Reviewing a minibinder against a MarR family regulator

The target is a transcriptional regulator of the MarR family, or possibly one domain of it. Its site comprises a loop and the neighbouring helices, and the binder is a helical protein of 71 residues.

Target sequence: MPTTDPAAEPAAYWTGVAYQALIAFTRAHLAEQGITQPQFWLLRNLSPADLSPDGAPMTVPELRAAMATYLRAEDDLDAESEALVAKGQLSRDEAGGLTITEAGERARVAVKATTPRLRERIHEGVDDADYVAALGVLRRMIRNVS

Starting binder: DRLKRRAVALARRVFEQYGVPPEATERLLPIVAEEYDRNPAAIINLFEEAHDPEGEISLDLREFLRRNGVV

Backbone model:
């Protein structure tokens, strides 16, 4: 059998594989709670208790700009916001501004309450020291190529 | 402009959450605003995870505070 050398493995491949697996698992967890990941981020971005201190209405284009760093190319915020409006978790005014409702706040809190369990599953069998070391490695690589 | 004001407001809330002294907070907020102008995505991401009052300070936020003389 040929020997393998883990130190020779390409970082870009493995970080990509890890990202895809973690995102898929996270989105499956949220689906069990009746919500998509973009929907959860929309609730957070509109909540004065979370990412919107003034609670002011935001349009989908404004939300797309606010969420640009974590939206995926296939995510459709128009569709996701319409779904939340239909569920009564967001309301839309005449100008297209979205506001979180009381039902939306309840949903946001309920989903957030499940995230410790999500983290526990992802970190199963992973010592904190090993995780911290892995983060240190990733941060060093990011600095090297930036 | 509105997203920048939001990011600065979030930064104040986050600094308060982690016990950053008020005088340091007032010094840091203009720095947050300036860094937002250069890289808004980095500032938005920096303060999003730190908004969790039950969460520990992130590695990125700790580094931000350290390089600005707070820790």
């Amino acid at each position: 059998m040929p020997t393998t050398d883990p130190a020779a493995e390409p970082a870009a491949y493995w970080t990509g594989v890890a990202y895809q697996a973690l995102i898929a698992f996270t989105r499956a967890h949220l689906a069990e709670q009746g919500i998509t990941q973009p929907q959860f981020w929309l609730l957070r971005n509109l909540s004065p208790a979370d990412l919107s201190p003034d609670g002011a209405p935001m349009t989908v284009p404004e939300l797309r700009a606010a969420m640009a760093t974590y939206l995926r190319a296939e995510d459709d915020l128009d569709a996701e916001s319409e779904a939340l409006v239909a569920k009564g978790q967001l309301s839309r005014d005449e100008a297209g501004g979205l506001t979180i409702t009381e039902a939306g706040e309840r949903a946001r809190v309920a989903v957030k309450a499940t995230t410790p369990r999500l983290r526990e599953r992802i970190h199963e069998g992973v010592d904190d020291a090993d995780y911290v070391a892995a983060l240190g490695v990733l941060r060093r690589m990011i600095r090297n190529v930036s | 402009d509105r997203l920048k004001r939001r990011a600065v407001a979030l930064a104040r809330r986050v600094f308060e959450q982690y016990g950053v002294p008020p005088e340091a907070t007032e010094r840091l907020l203009p720095i947050v605003a300036e860094e937002y102008d250069r890289n808004p995505a980095a500032i938005i991401n920096l303060f999003e995870e730190a908004h969790d009052p039950e969460g520990e300070i992130s590695l990125d936020l700790r580094e931000f505070l350290r390089r600005n003389g707070v820790v």

All structures and changes in binding here come from computation, not measurement. The starting design is the first running best, and each trial is built on and compared with the running best of the moment.

1. Ile44Pro, Asn45Ser and Pro53Ala all fall in the binder's helix 3. Asn45 hydrogen-bonds to target Thr69, while Ile44 and Pro53 only graze target Ala66 and Lys112, respectively. From what the model says, the combination likely diminishes binding, and it is dropped. The pose shifts, and positions 44 and 45 hold no lasting contact. Proline may disturb the helix and serine may be too short to reach Thr69, but the effects cannot be separated.

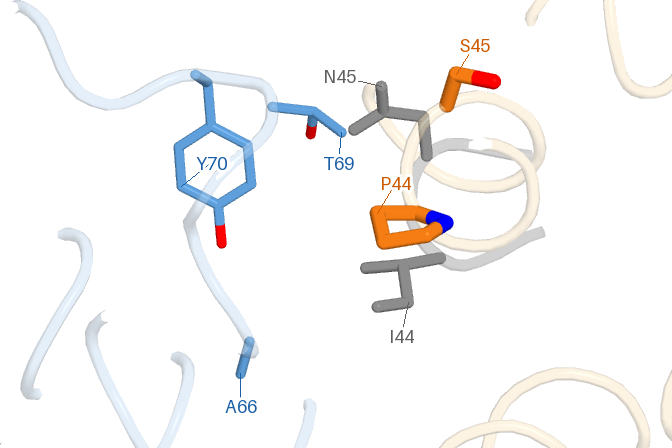
Asn45Ser and Ile44Pro near target Ala66, Thr69 and Tyr70, with old side chains gray, new ones orange and target residues blue. Dashes in these pictures mark polar contacts in a single prediction; only those that persist from model to model count as bonds in the text.

2. Leu10Lys changes a helix 1 leucine that rests against Leu51 and Pro53 of the target loop. This mutant looks like a large step backward in the prediction and is discarded. The model cannot place it reliably, probably because a charged amine suits this nonpolar patch poorly.

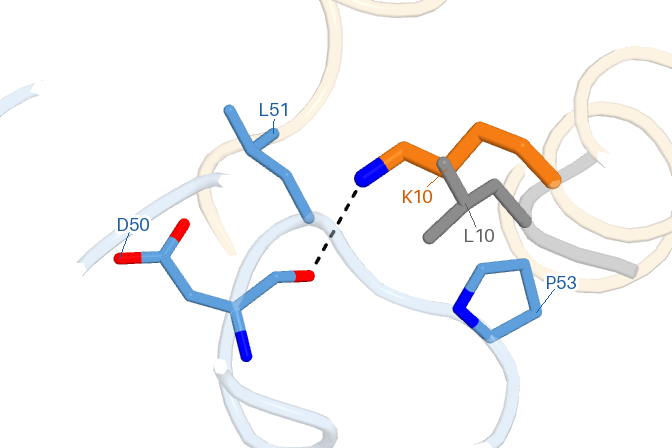
Leu10Lys beside target Asp50, Leu51 and Pro53.

3. Asn45Asp, Glu48Phe and Asp60Phe come together. Binder Asn45 bonds to target Thr69, and Asp60, in helix 4, pairs with target Arg139. Glu48, in helix 3, lies against target Trp41 and Leu51 and forms a salt bridge with Arg44. The variant is predicted to bind about as well, so the running best stands. Asp45 keeps the hydrogen bond, Phe48 meets target Trp41, Arg44, Leu51 and Tyr70, and Phe60 leans on Arg139. Aromatic packing may offset the lost salt bridges.

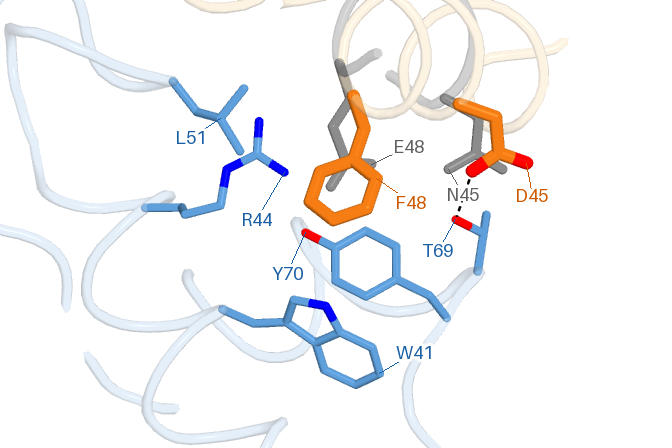
Glu48Phe and Asn45Asp with target Trp41, Arg44, Leu51, Thr69 and Tyr70.

4. His51Phe, Leu59Gln and Asp60Glu span helices 3 and 4. Binder His51 hydrogen-bonds to the backbone of target Ala49 and Asp50, Leu59 touches target Leu135, and Asp60 pairs with Arg139. Introducing these edits decreases predicted affinity, and none is kept. No dependable pose emerges. Phenylalanine cannot make histidine's side-chain hydrogen bonds, though either of the other edits could be responsible.

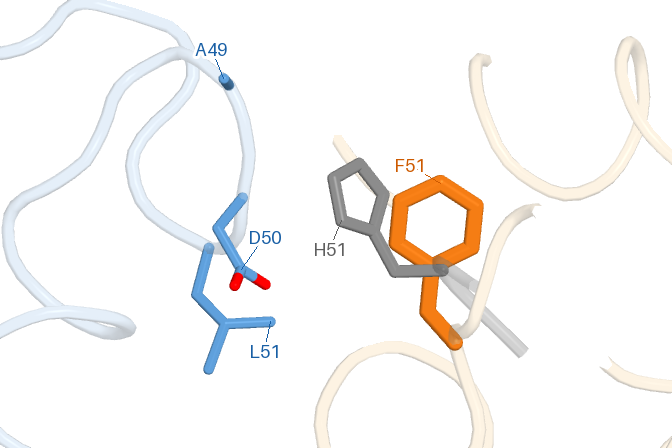
His51Phe by target Ala49, Asp50 and Leu51, with the variant overlaid on the earlier pose.

5. Arg6Lys, Thr25Ile and Glu48Asp each alter a different helix. Binder Arg6, in helix 1, hydrogen-bonds to target Asn45 and the Leu51 backbone. Thr25, in helix 2, has no regular target contact, and Glu48 pairs with target Arg44. What these edits produce is tighter predicted binding, and the variant becomes the running best. Lys6 bonds to target Ser52 and lies against Met58, while Ile25 stays off the interface. Asp48 gives up Arg44, stays against Leu51 and hydrogen-bonds to target Tyr70. The smaller side chains may fit better around the loop, but no single edit can take the credit.

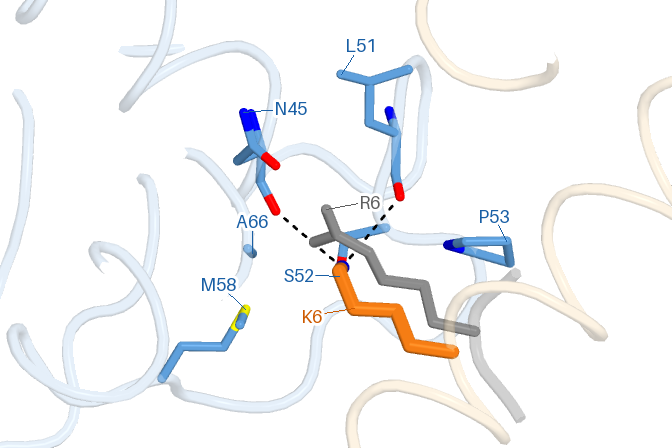
Arg6Lys among target Asn45, Leu51, Ser52 and Met58.

6. Ile44Met, Asp48Phe and His51Ile all sit in helix 3. Binder Ile44 brushes target Ala66 and Thr69, Asp48 bonds to Tyr70, and His51 now rests on Asp50 and Leu51. Here is what the set does: it lowers modelled affinity, so it is set aside. Met44 remains marginal, Ile51 keeps histidine's neighbours, and Phe48 spreads across target Trp41, Arg44, Leu51 and Tyr70. Losing the Tyr70 hydrogen bond may matter, as may placing a nonpolar isoleucine beside target Asp50.

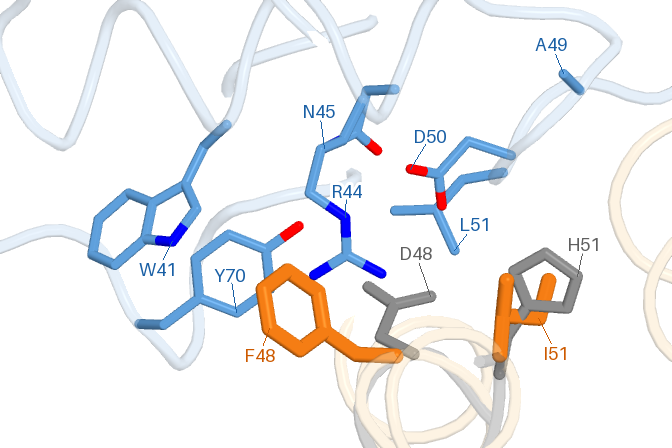
Asp48Phe and His51Ile with target Trp41, Arg44, Asp50, Leu51 and Tyr70.

7. Lys6Arg, Pro53Glu and Asp60Tyr are next. Binder Lys6 contacts target Ser52 and Met58, binder Pro53 skims Lys112, and Asp60 pairs with Arg139. According to the model, the edits likely weaken binding, and they are not retained. Arg6 recovers its earlier hydrogen bonds, Glu53 pairs with target Arg119, and Tyr60 touches Leu135 and bonds to Arg139. However, binder Leu10 and Arg13 both come off target Pro53, which may outweigh those gains.

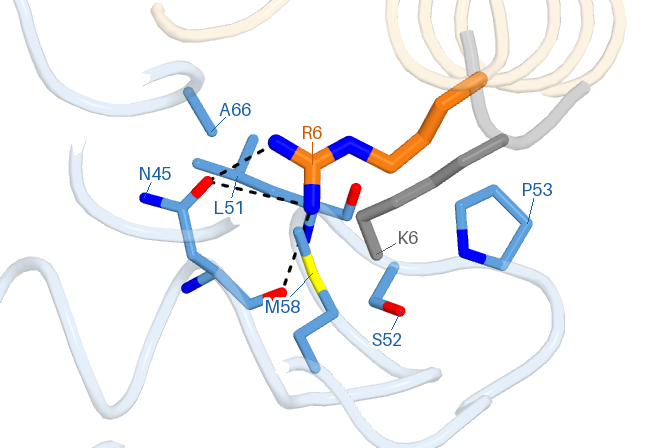
Lys6Arg near target Asn45, Leu51, Ser52, Pro53 and Met58.

8. Leu10Met, Arg13Lys and Leu59Phe involve helices 1 and 4. Binder Leu10 covers target Leu51 and Pro53, Arg13 hydrogen-bonds to the backbone of Pro48 and Asp50, and Leu59 now lies against Arg139. The computed result looks like a major setback, and the variant is dropped. Its placement is uncertain. Lysine may fail to bridge the loop backbone as arginine does, but the other edits could also contribute.

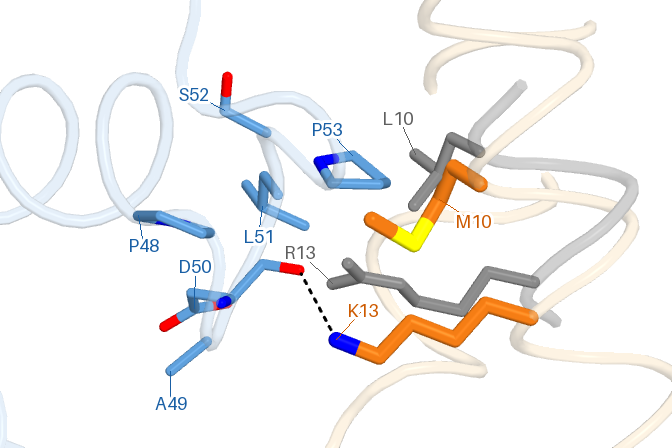
Arg13Lys and Leu10Met along the target loop from Pro48 to Pro53.

9. Leu10Ile alone replaces the leucine on target Leu51 and Pro53. The variant is expected to bind worse, so leucine stays. Ile10 touches the same residues, while binder Lys6 switches its hydrogen bond from target Ser52 to Asn45. The contacts do not clearly explain the loss. Isoleucine's branch near the backbone may fit less well or favor the helix less.

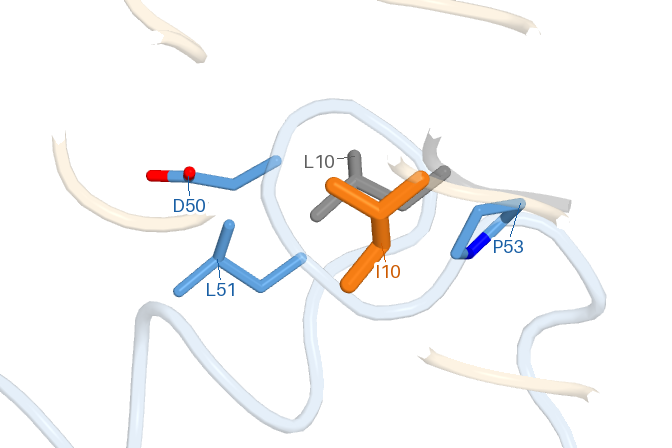
Leu10Ile beside target Asp50, Leu51 and Pro53.

10. Lys6Pro, Leu59Ile and Glu63Phe again involve helices 1 and 4. Binder Lys6 engages target Ser52 and Met58, Leu59 rests on Arg139, and Glu63 only just reaches that arginine. Introducing them sharply decreases predicted affinity, and they are discarded. The model finds no convincing arrangement. Proline is a plausible cause, since it removes the lysine's amine and tends to break helices, but it is not tested alone.

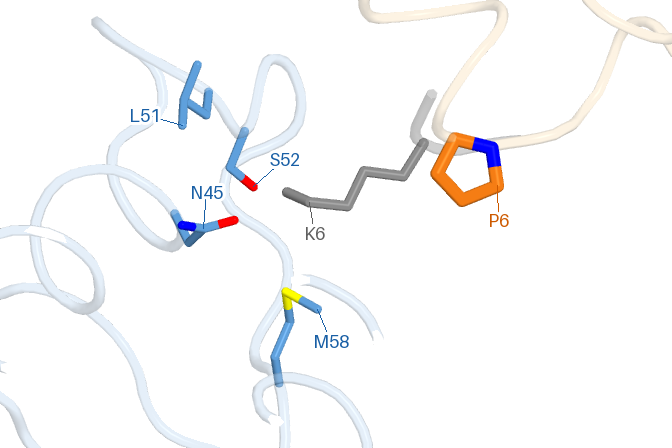
Lys6Pro by target Asn45, Leu51, Ser52 and Met58, with the variant overlaid on the earlier pose.

11. Lys6Arg is combined with Pro21Ser and His51Ile. Binder Lys6 meets target Ser52 and Met58, Pro21 sits in a loop off the interface, and His51 touches target Asp50 and Leu51. These edits produce weaker computed binding and are not carried forward. Arg6 bonds to target Asn45 and the Leu51 backbone, Ser21 stays clear, and Ile51 loses Asp50. Lys6Arg and His51Ile have each now appeared in separate losing combinations, which suggests a preference for lysine and histidine without proving it.

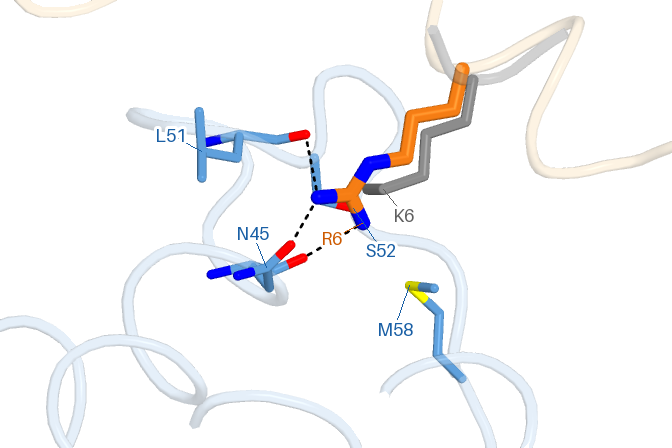
Lys6Arg with target Asn45, Leu51, Ser52 and Met58.

12. Arg13His changes the helix 1 arginine that bonds to the backbone of target Pro48 and Asp50 and lies against Pro53. The edit lowers predicted affinity, so arginine stays. His13 retains the packing on Pro53 but loses the backbone bonds, probably because it lacks arginine's reach and its spread of hydrogen-bond donors.

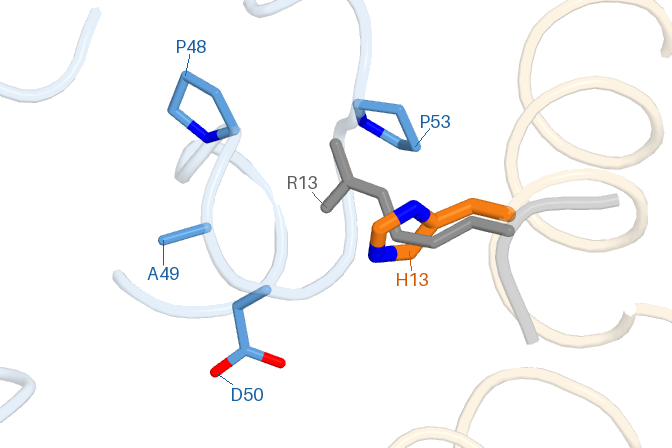
Arg13His near target Pro48, Ala49, Asp50 and Pro53.

13. Ile57Pro alters a binder loop residue with no lasting target contact. From what the model says, it likely has little effect on binding, and the running best is unchanged. The proline also stays off the target, and the loop presumably accommodates its rigidity.

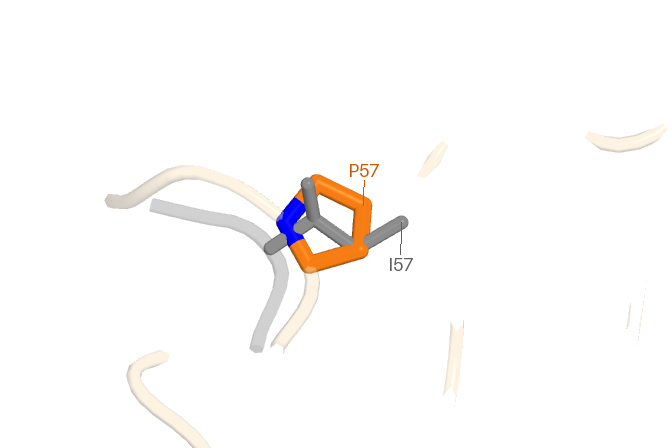
Ile57Pro, with no target residue near enough to draw.

14. Leu10Tyr returns to the binder leucine on target Leu51 and Pro53. In the model, this mutant looks like a long step backward, and it is dropped. No reliable pose is found. The ring may be too bulky, and together with the lysine and isoleucine results this suggests a patch selective for both shape and nonpolar character.

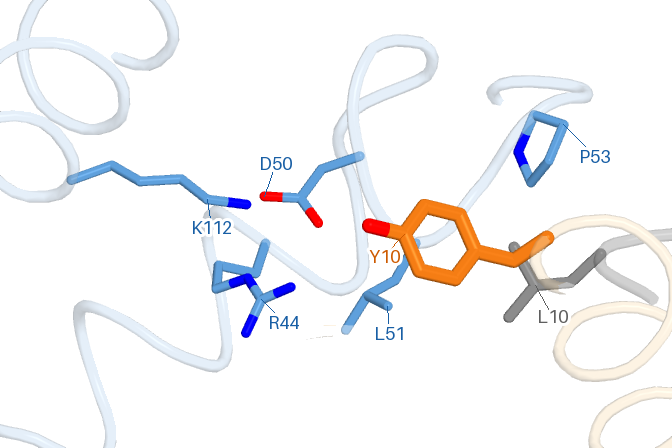
Leu10Tyr with target Arg44, Asp50, Leu51, Pro53 and Lys112.

15. Asp60Glu lengthens the helix 4 acid that pairs with target Arg139. The variant is predicted to bind worse, so aspartate stays. Glu60 leaves Arg139, pairs with target Arg119 and hydrogen-bonds to Tyr131. The charge is the same, so the extra length may draw this helix toward a less favorable arrangement.

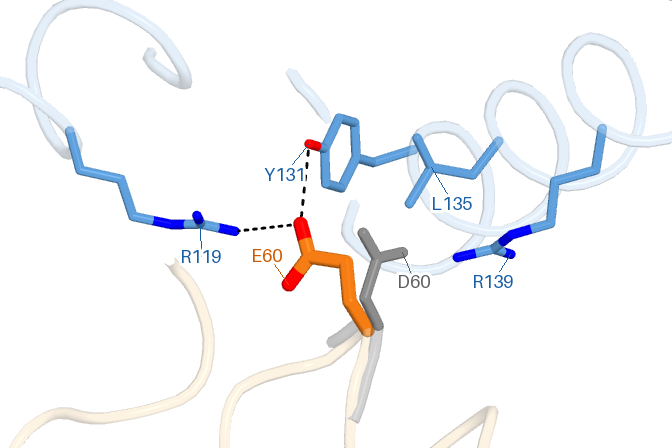
Asp60Glu among target Arg119, Tyr131, Leu135 and Arg139, with the old binder overlaid on the new pose.

16. Pro53Met replaces the binder's helix 3 proline, which only brushes target Lys112. Introducing it greatly increases predicted affinity, and the variant becomes the running best. Met53 itself has no persistent target contact. Elsewhere, binder Leu3 regains target Ala66, Lys6 moves its hydrogen bond from Ser52 to target Asn45, and Arg2 trades its salt bridge with Glu62 for packing. These shifts do not explain so large a gain. Methionine may help the binder's own structure, but alanine and glutamate here belonged to losing combinations, so removing proline is not shown to be enough.

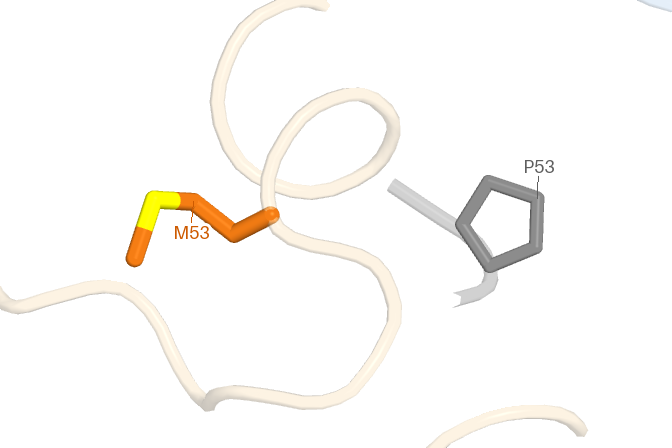
Pro53Met, with the old binder overlaid on the new pose and no target residue near enough to draw.

The overall best design carries Arg6Lys, Thr25Ile, Glu48Asp and Pro53Met. It is predicted to bind far better than the start, and its interface is modelled with confidence.

Final binder: DRLKRKAVALARRVFEQYGVPPEAIERLLPIVAEEYDRNPAAIINLFDEAHDMEGEISLDLREFLRRNGVV

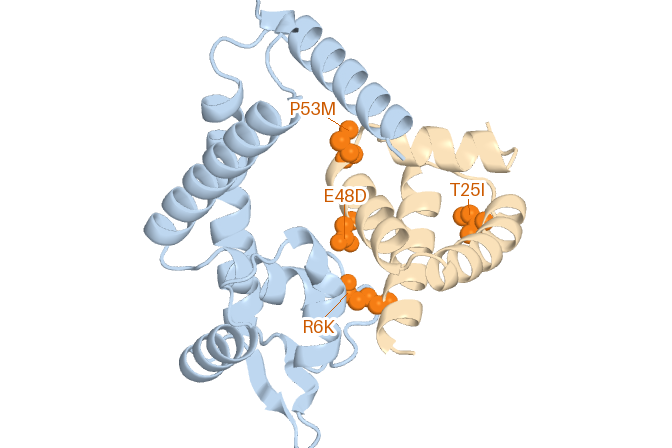
The final complex, with the target pale blue, the binder pale orange and side chains that differ from the start as orange spheres.

The predictions favor a binder that holds the target loop between helices 1 and 3. The clearest preferences are leucine at binder position 10, against target Leu51 and Pro53, and arginine at 13, reaching the backbone of Pro48 and Asp50. In helix 4, aspartate at 60 pairs with target Arg139 and is favored over glutamate. Methionine at 53 gives the only isolated gain, apparently indirectly.

With evidence only from combined edits, the predictions also favor lysine at 6 near target Asn45 and Met58, aspartate at 48 for Tyr70, histidine at 51 beside Asp50, and a hydrogen-bonding side chain at 45 for Thr69. Binder Arg2, Leu3, Ala9, Asp52 and Leu59 complete the interface but are not tested individually. The predictions argue against charge, bulk or branching near the backbone at 10, a shorter side chain at 13 and, less certainly, proline at helical positions 6 and 44.